# Interface substitutions in a minibinder against a Treponema DUF5348 protein

The target was a DUF5348 domain-containing protein from Treponema.

Target sequence: MAKETITGQLTFDINSGKFWITEAEEGAPLTSLEFGDTFEVFCNGKWVETGIEITNDDEGNLLFKLKNTNFAGILDGLEVRQEIQKP

Starting binder sequence: SRELLRMLLKRLNDAQVIGFFVAYGIGPAAFLSEKEKEEKIKKYQKIIRDTRKEIKEVKRALQ

Computed backbone of the complex, before any changes:
């Protein structure tokens, strides 16, 4: 079966409470990202394998972070992609 | 101001984290009824929406 790469922006979707890959901020949703999913984020000219985790800042506040990167806090707008099975 | 932007970004961060916990039933949210989950999701949806708007306004004013 064919595989497809979905590329877009990372967006926290207020209706589902999940992160999604969207075409643009406030654009059409393309695919949801579940807890534990792996995907790639574009960082410093290359794609880095990553996943969403919850961590603490230096003051103990909870925030989202992308594994293997320094992206943390508000992740909206980051360029991301994920390979999925095409229906 | 920069202080207002920092406060709004923290508010957005906290609302997104709480919304995520409620959506996945994590931590104290594991014990919420479906009705309680719906009510909390609506609450944090509004906070996120309003805070995003305020952030756009503040960023525009800082230009």
């Amino acid at each position: 079966m064919a595989k497809e790469t979905i590329t877009g922006q990372l967006t926290f979707d207020i209706n589902s409470g999940k992160f999604w890959i969207t075409e643009a901020e406030e654009g059409a949703p393309l695919t949801s990202l579940e807890f534990g999913d792996t995907f790639e984020v574009f960082c410093n000219g290359k794609w880095v394998e990553t996943g969403i985790e919850i961590t603490n800042d230096d003051e103990g506040n909870l925030l989202f972070k992308l594994k293997n990167t320094n992206f943390a806090g508000i992740l909206d707008g980051l360029e991301v992609r994920q390979e999925i099975q095409k229906p | 101001s920069r202080e207002l932007l920092r406060m709004l970004l923290k508010r957005l961060n906290d609302a997104q984290v709480i919304g995520f916990f409620v959506a996945y039933g994590i931590g104290p949210a594991a014990f919420l009824s479906e009705k309680e989950k719906e009510e909390k999701i609506k609450k944090y949806q509004k906070i996120i929406r309003d805070t995003r708007k305020e952030i756009k306004e503040v960023k525009r004013a800082l230009q």

All structures and changes in binding described here were computed, not measured.

## The first helix and its target partners

The first mutant carried Q16R in the binder's first helix, and the predicted verdict was reduced binding. Gln16 had rested against target Phe12 and hydrogen-bonded to target Asp76. With arginine, the binder could not be placed reliably, suggesting that the longer, charged side chain fitted poorly despite the nearby acid. The starting design remained the current lead.

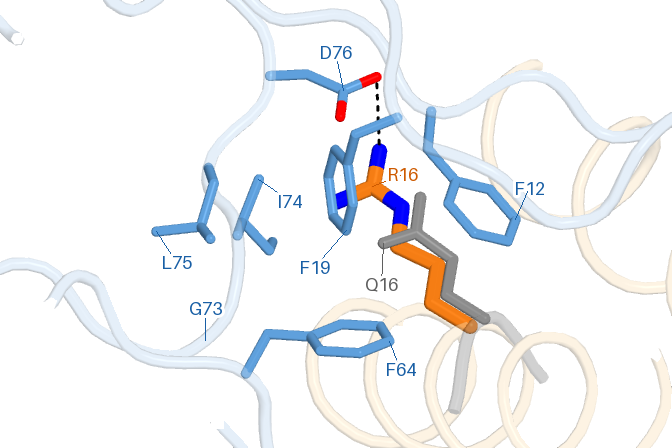
Q16R amid target residues including Phe12, Phe64 and Asp76, with the old side chain in gray, the new one in orange and the target's residues in blue. These views use one predicted model apiece and draw its polar contacts as dashes; a bond that most other predictions lack is treated as absent in the text.

As far as predicted binding went, F20T was neutral and was not kept. Binder Phe20 had lain against a hydrophobic patch of target Phe35, Ile54 and Phe64. Threonine lost Ile54 but still touched both rings, and its hydrogen bond to the backbone of target Gly17 may have compensated for its smaller surface.

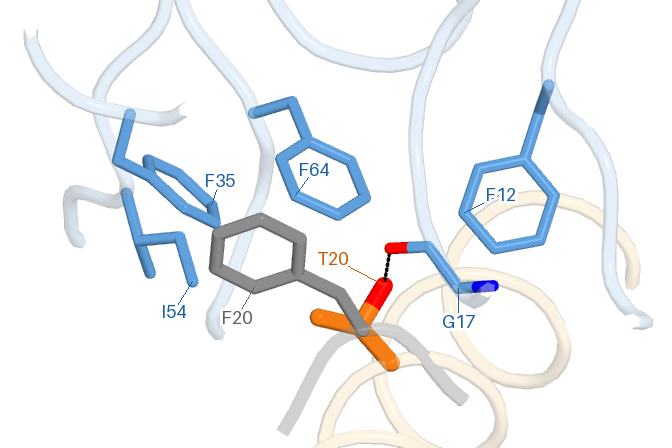
F20T with target Phe12, Gly17, Phe35, Ile54 and Phe64.

In terms of modelled binding, N13M made the binder inferior to the current lead. Asn13 had hydrogen-bonded to the backbone of target Leu62 and leaned on the adjacent Leu63, both in a strand. Methionine is longer and lacks the amide, but the mutant gave no dependable complex to show which difference mattered.

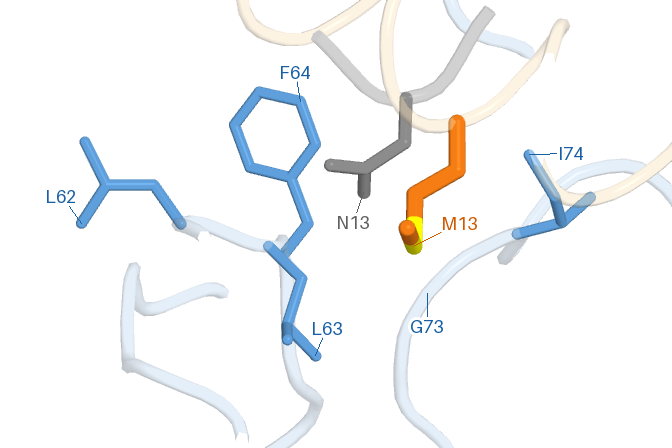
N13M with target Leu62, Leu63, Phe64, Gly73 and Ile74.

Upon K10R, the complex was predicted to form about as readily, so the lead stood. Binder Lys10 had only grazed target Asn61, whereas arginine formed a salt bridge with target Glu59. Charge pairs at the rim of an interface compete with water, which may explain why this one brought no evident gain.

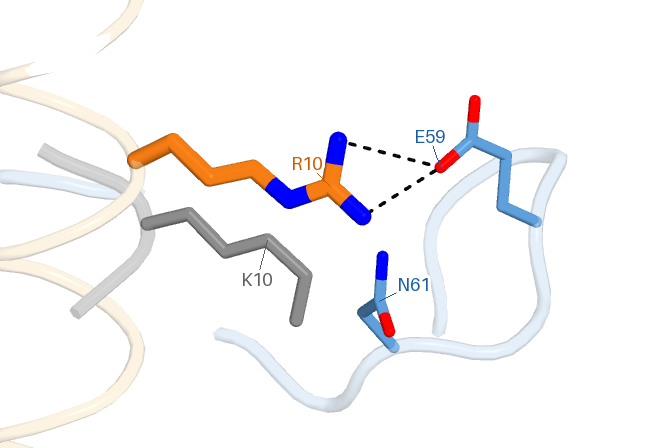
K10R beside target Glu59 and Asn61.

According to the structural model, F21M left binding essentially unaffected. The ring of binder Phe21 had touched target Ile54 and Leu62, while the flexible methionine found no lasting partner. That packing therefore seemed to contribute little, although the lead retained phenylalanine.

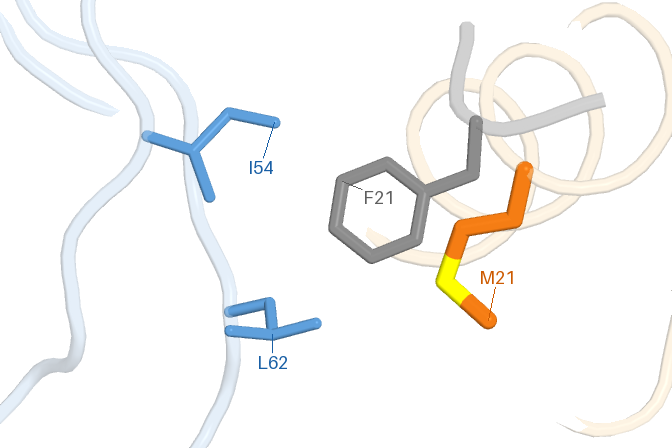
F21M beside target Ile54 and Leu62.

The computed verdict on F20L was reduced binding. Leucine replaced the ring that had met target Phe35, Ile54 and Phe64, and no well-defined binding arrangement emerged. Hydrophobicity alone appeared insufficient here, since leucine offers neither the flat face of phenylalanine nor the hydroxyl of threonine.

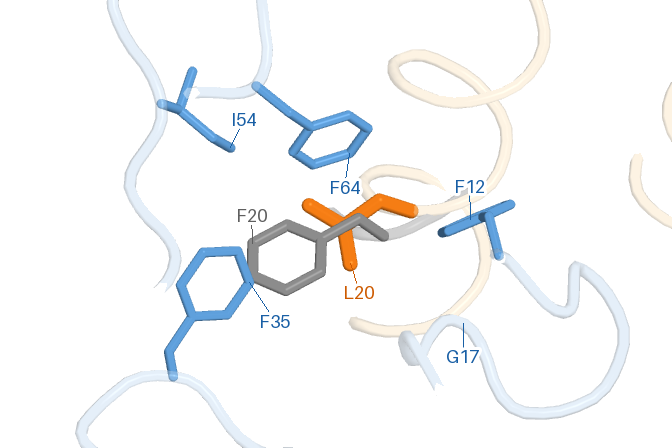
F20L among target residues including Phe35, Ile54 and Phe64.

As far as expected binding went, N13W was severely detrimental. The binder gave up the amide that had bonded to the backbone of target Leu62, and its position on the target became uncertain. Taken with the milder loss for methionine, this suggested limited room beside the strand, with the bulky indole fitting especially poorly.

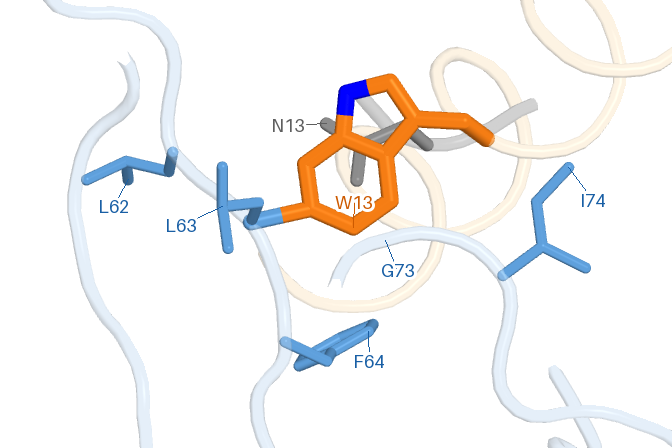
N13W with target Leu62, Leu63, Phe64, Gly73 and Ile74.

In terms of predicted binding, F20I made the binder far inferior to the current lead. No trustworthy complex replaced the one in which Phe20 had covered the target's hydrophobic patch. Isoleucine branches close to the backbone, but so does the tolerated threonine, so the likelier difficulty was an ill-fitting shape without a compensating hydrogen bond.

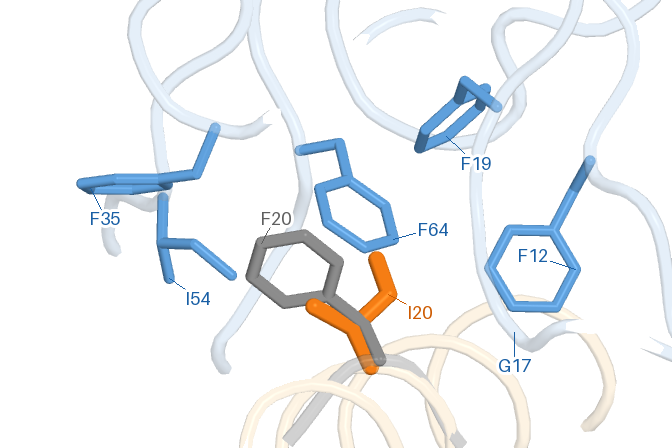
F20I, laid onto the earlier design's pose, among target residues including Gly17, Phe35, Ile54 and Phe64.

Upon L12G, the complex was expected to form far less readily. Binder Leu12 had packed against Ile74 in a target loop, and the glycine mutant could not be positioned with confidence. Glycine removes the hydrophobic side chain and also tends to loosen helices, and either effect could have contributed. The starting design was still the lead.

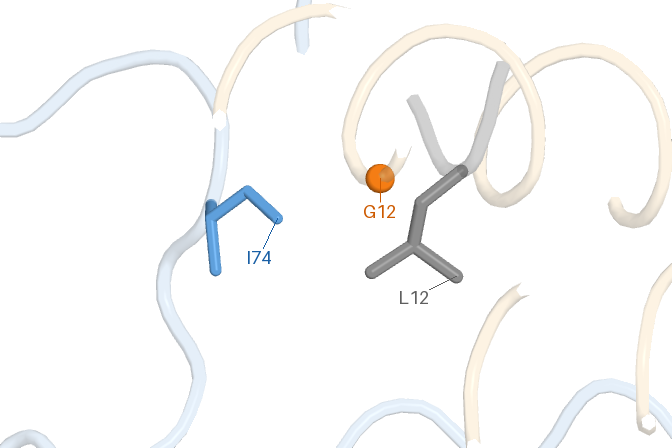
L12G beside target Ile74.

## The second helix

According to the structural model, I48N increased binding, and this mutant became the current lead. Binder Ile48 had contacted target Phe12 and Ile14, whereas asparagine touched only Ile14, and binder Arg52 lost its hydrogen bond to the backbone of target Phe12. Elsewhere, binder Leu9 and Ile41 gained contact with target Ile74 and Asn15, respectively. The local losses did not explain the improvement, which may have come from a subtle reseating of the helices.

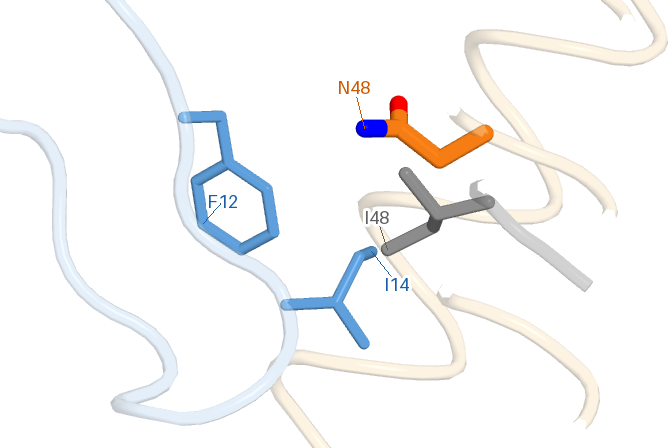
I48N beside target Phe12 and Ile14.

For K56Y, the predicted verdict was reduced binding relative to this new lead. There, binder Lys56 lay against Glu25 in a target loop and formed a salt bridge with it. The uncharged tyrosine made no persistent contact, which pointed to the lost charge pair as a cause. Binder Leu9 also left target Ile74, and new packing and hydrogen bonding between binder Gln45 and target Asn15 apparently did not make up the difference.

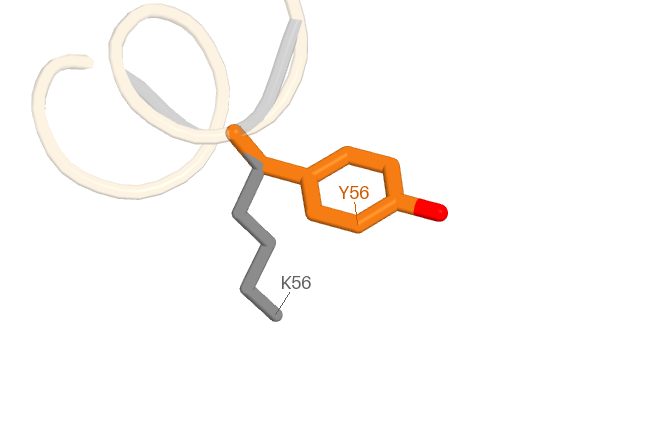
K56Y, with the old binder laid onto the new pose.

## The contact face of the first helix

As far as modelled binding went, L12E was detrimental. Glutamate still reached target Ile74, as leucine had, but binder Leu9 no longer did. Binder Gln16 also lost its hydrogen bond to target Asp76, and binder Tyr24 its contact with target Gly17. A charge beside a hydrophobic residue plausibly unsettled the helix, and both substitutions at this position argued for a substantial nonpolar side chain.

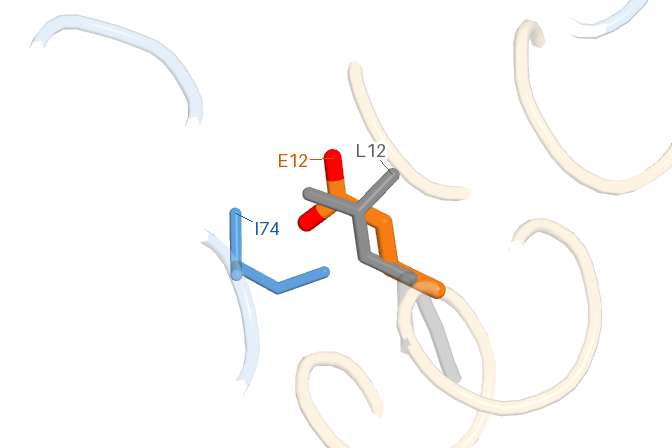
L12E beside target Ile74.

In terms of computed binding, Q16M left the binder inferior to the current lead. Methionine kept the contact with target Phe12 and added target Phe19 and Phe64, but gave up the hydrogen bond to Asp76. Binder Tyr24 traded target Gly17 for a hydrogen bond to target Glu34, and binder Ile41 parted from target Ile14. Together with Q16R, this implied that a neutral hydrogen-bond donor of glutamine's length mattered more than extra packing.

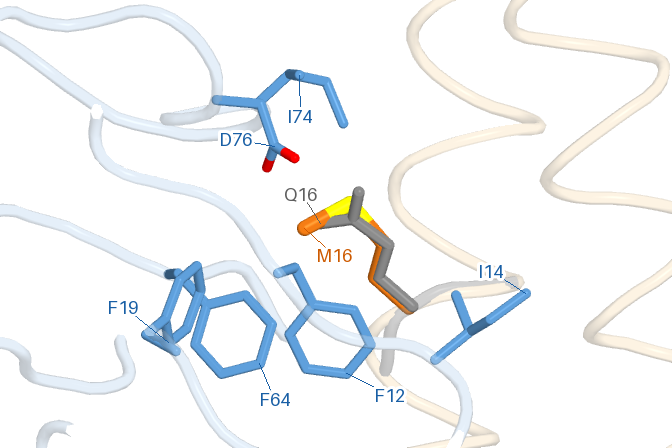
Q16M among target residues including Phe12, Phe19, Phe64 and Asp76.

Upon V17I, the complex was predicted to form more readily, and the substitution joined I48N in the current lead. Binder Val17 had sat against target Leu62 and Phe64. Isoleucine preserved both contacts and also reached Leu63, so its additional carbon probably improved the fit along this hydrophobic strand without changing the chemistry.

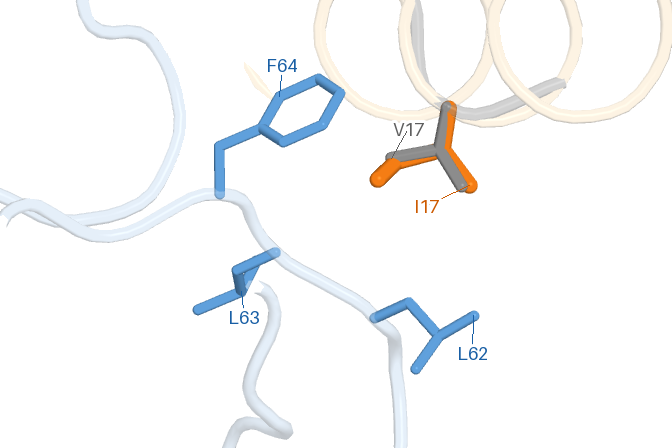
V17I with target Leu62, Leu63 and Phe64.

According to the model, N13S left binding about the same, and it was not carried forward. In the lead, Asn13 bonded to the backbone of target Leu62 and touched target Ile74. Serine lost the bond and settled against target Gly73 and Ile74. The hydrogen bond thus appeared dispensable, making size the better explanation for the losses with methionine and tryptophan.

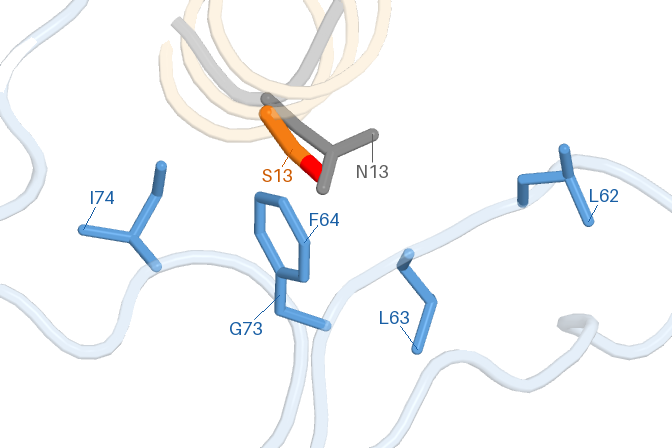
N13S with target Leu62, Leu63, Phe64, Gly73 and Ile74.

The modelled verdict on F20S was reduced binding. Serine touched target Phe12 and Phe64 but let go of Phe35 and Ile54. Binder Phe21 picked up target Ile54, binder Tyr24 shifted from target Gly17 to Lys18 and Glu34, and binder Ile41 lost target Ile14 and Asn15. Unlike threonine in the starting design, serine neither reached Phe35 nor bonded to Gly17, which may explain why these similar residues fared differently.

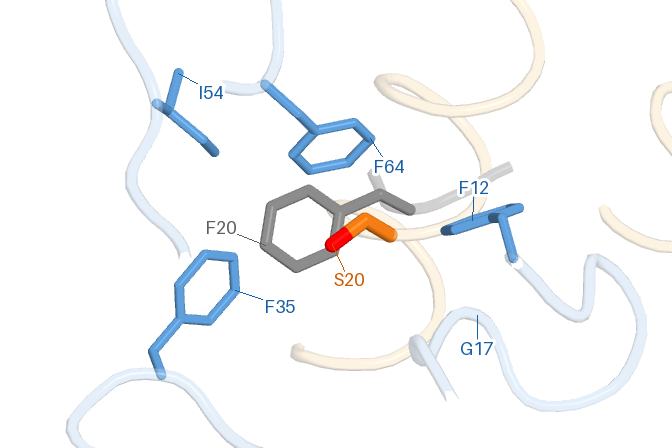
F20S with target Phe12, Gly17, Phe35, Ile54 and Phe64.

As far as predicted binding went, Y24N was highly beneficial, and the mutant became the current lead. Tyr24, near the end of the binder's first helix, had simply rested on target Gly17. Asparagine hydrogen-bonded to that residue's backbone, while binder Asn13 regained contact with target Leu63. Glycine leaves its backbone accessible, and a short amide probably suited such a close approach better than a large ring.

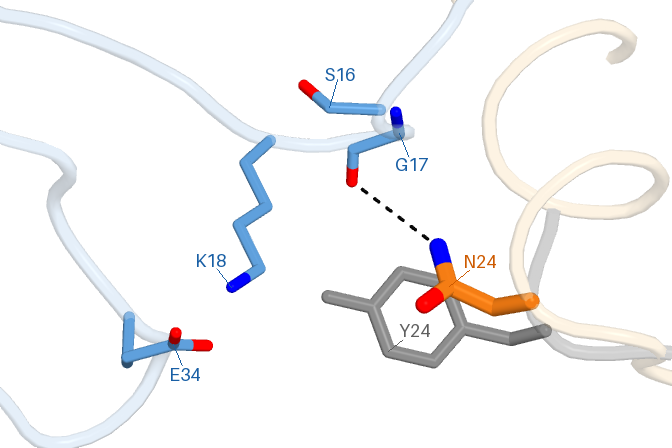
Y24N with target Ser16, Gly17, Lys18 and Glu34.

## The second helix and the connecting loop

In terms of expected binding, the reversion N48I put the binder on par with the current lead, which kept Asn48. Isoleucine again touched target Phe12 as well as Ile14. Binder Arg52 recovered its bond to the backbone of target Phe12 but stopped packing against target Asp76, and binder Ile41 lost target Asn15. The earlier advantage of asparagine therefore seemed to depend on the rest of the interface, which by then included binder Ile17 and Asn24.

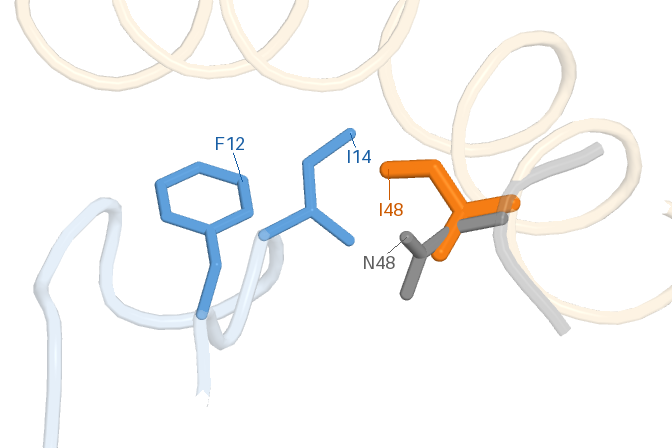
N48I beside target Phe12 and Ile14.

Upon I26L, the complex was computed to form about as readily, and the lead was unchanged. Neither isoleucine nor leucine at this position in the binder's loop held any sustained contact with the target, consistent with a conservative exchange having little effect.

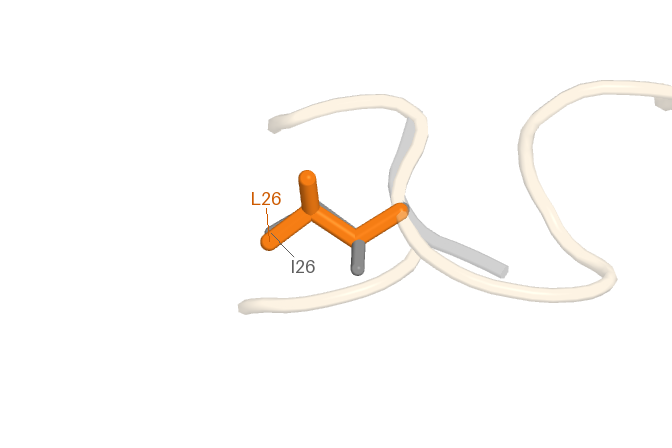
I26L in close-up, with no target residue near enough to be drawn.

## The interface as a whole

The best design of the series carried V17I+Y24N+I48N. It was predicted to bind far better than the starting design, and its interface was modelled with confidence.

Final binder sequence: SRELLRMLLKRLNDAQIIGFFVANGIGPAAFLSEKEKEEKIKKYQKINRDTRKEIKEVKRALQ

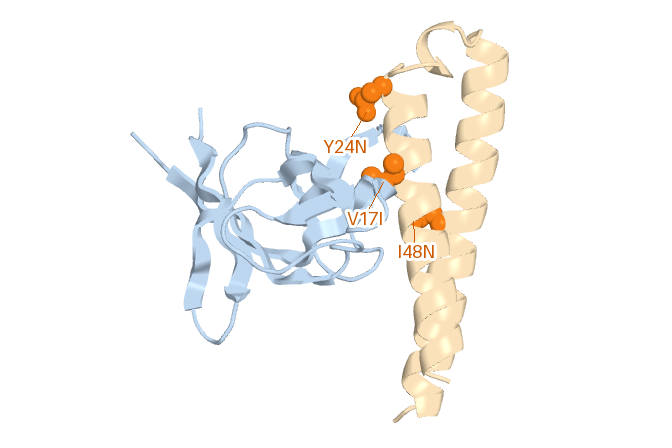
The whole final complex, with the target in pale blue, the binder in pale orange and the side chains that differ from the start as orange spheres.

The predictions favored a first helix that combined well-fitted hydrophobic groups with neutral amides. Binder Leu12 covered target Ile74, binder Ile17 followed the target strand from Leu62 to Phe64, and binder Phe20 met target Phe12, Phe35, Ile54 and Phe64. Only threonine matched phenylalanine among the replacements tried at position 20. Binder Gln16 supplied a hydrogen bond to target Asp76, and binder Asn24, which gave the largest predicted gain, supplied one to the backbone of target Gly17. Position 13 did best with a small polar residue, either asparagine or serine.

On the second helix, the favored design paired binder Arg52 and Lys56 with target Asp76 and Glu25, although Arg52 was never varied. Position 48, facing target Ile14, accepted asparagine or isoleucine in the final background, and binder positions 10, 21 and 26 each tolerated the one alternative tried. The predictions disfavored glycine or glutamate at binder position 12, bulky residues at 13, arginine or methionine at 16, leucine, isoleucine or serine at 20, and tyrosine in place of the positive charge at 56.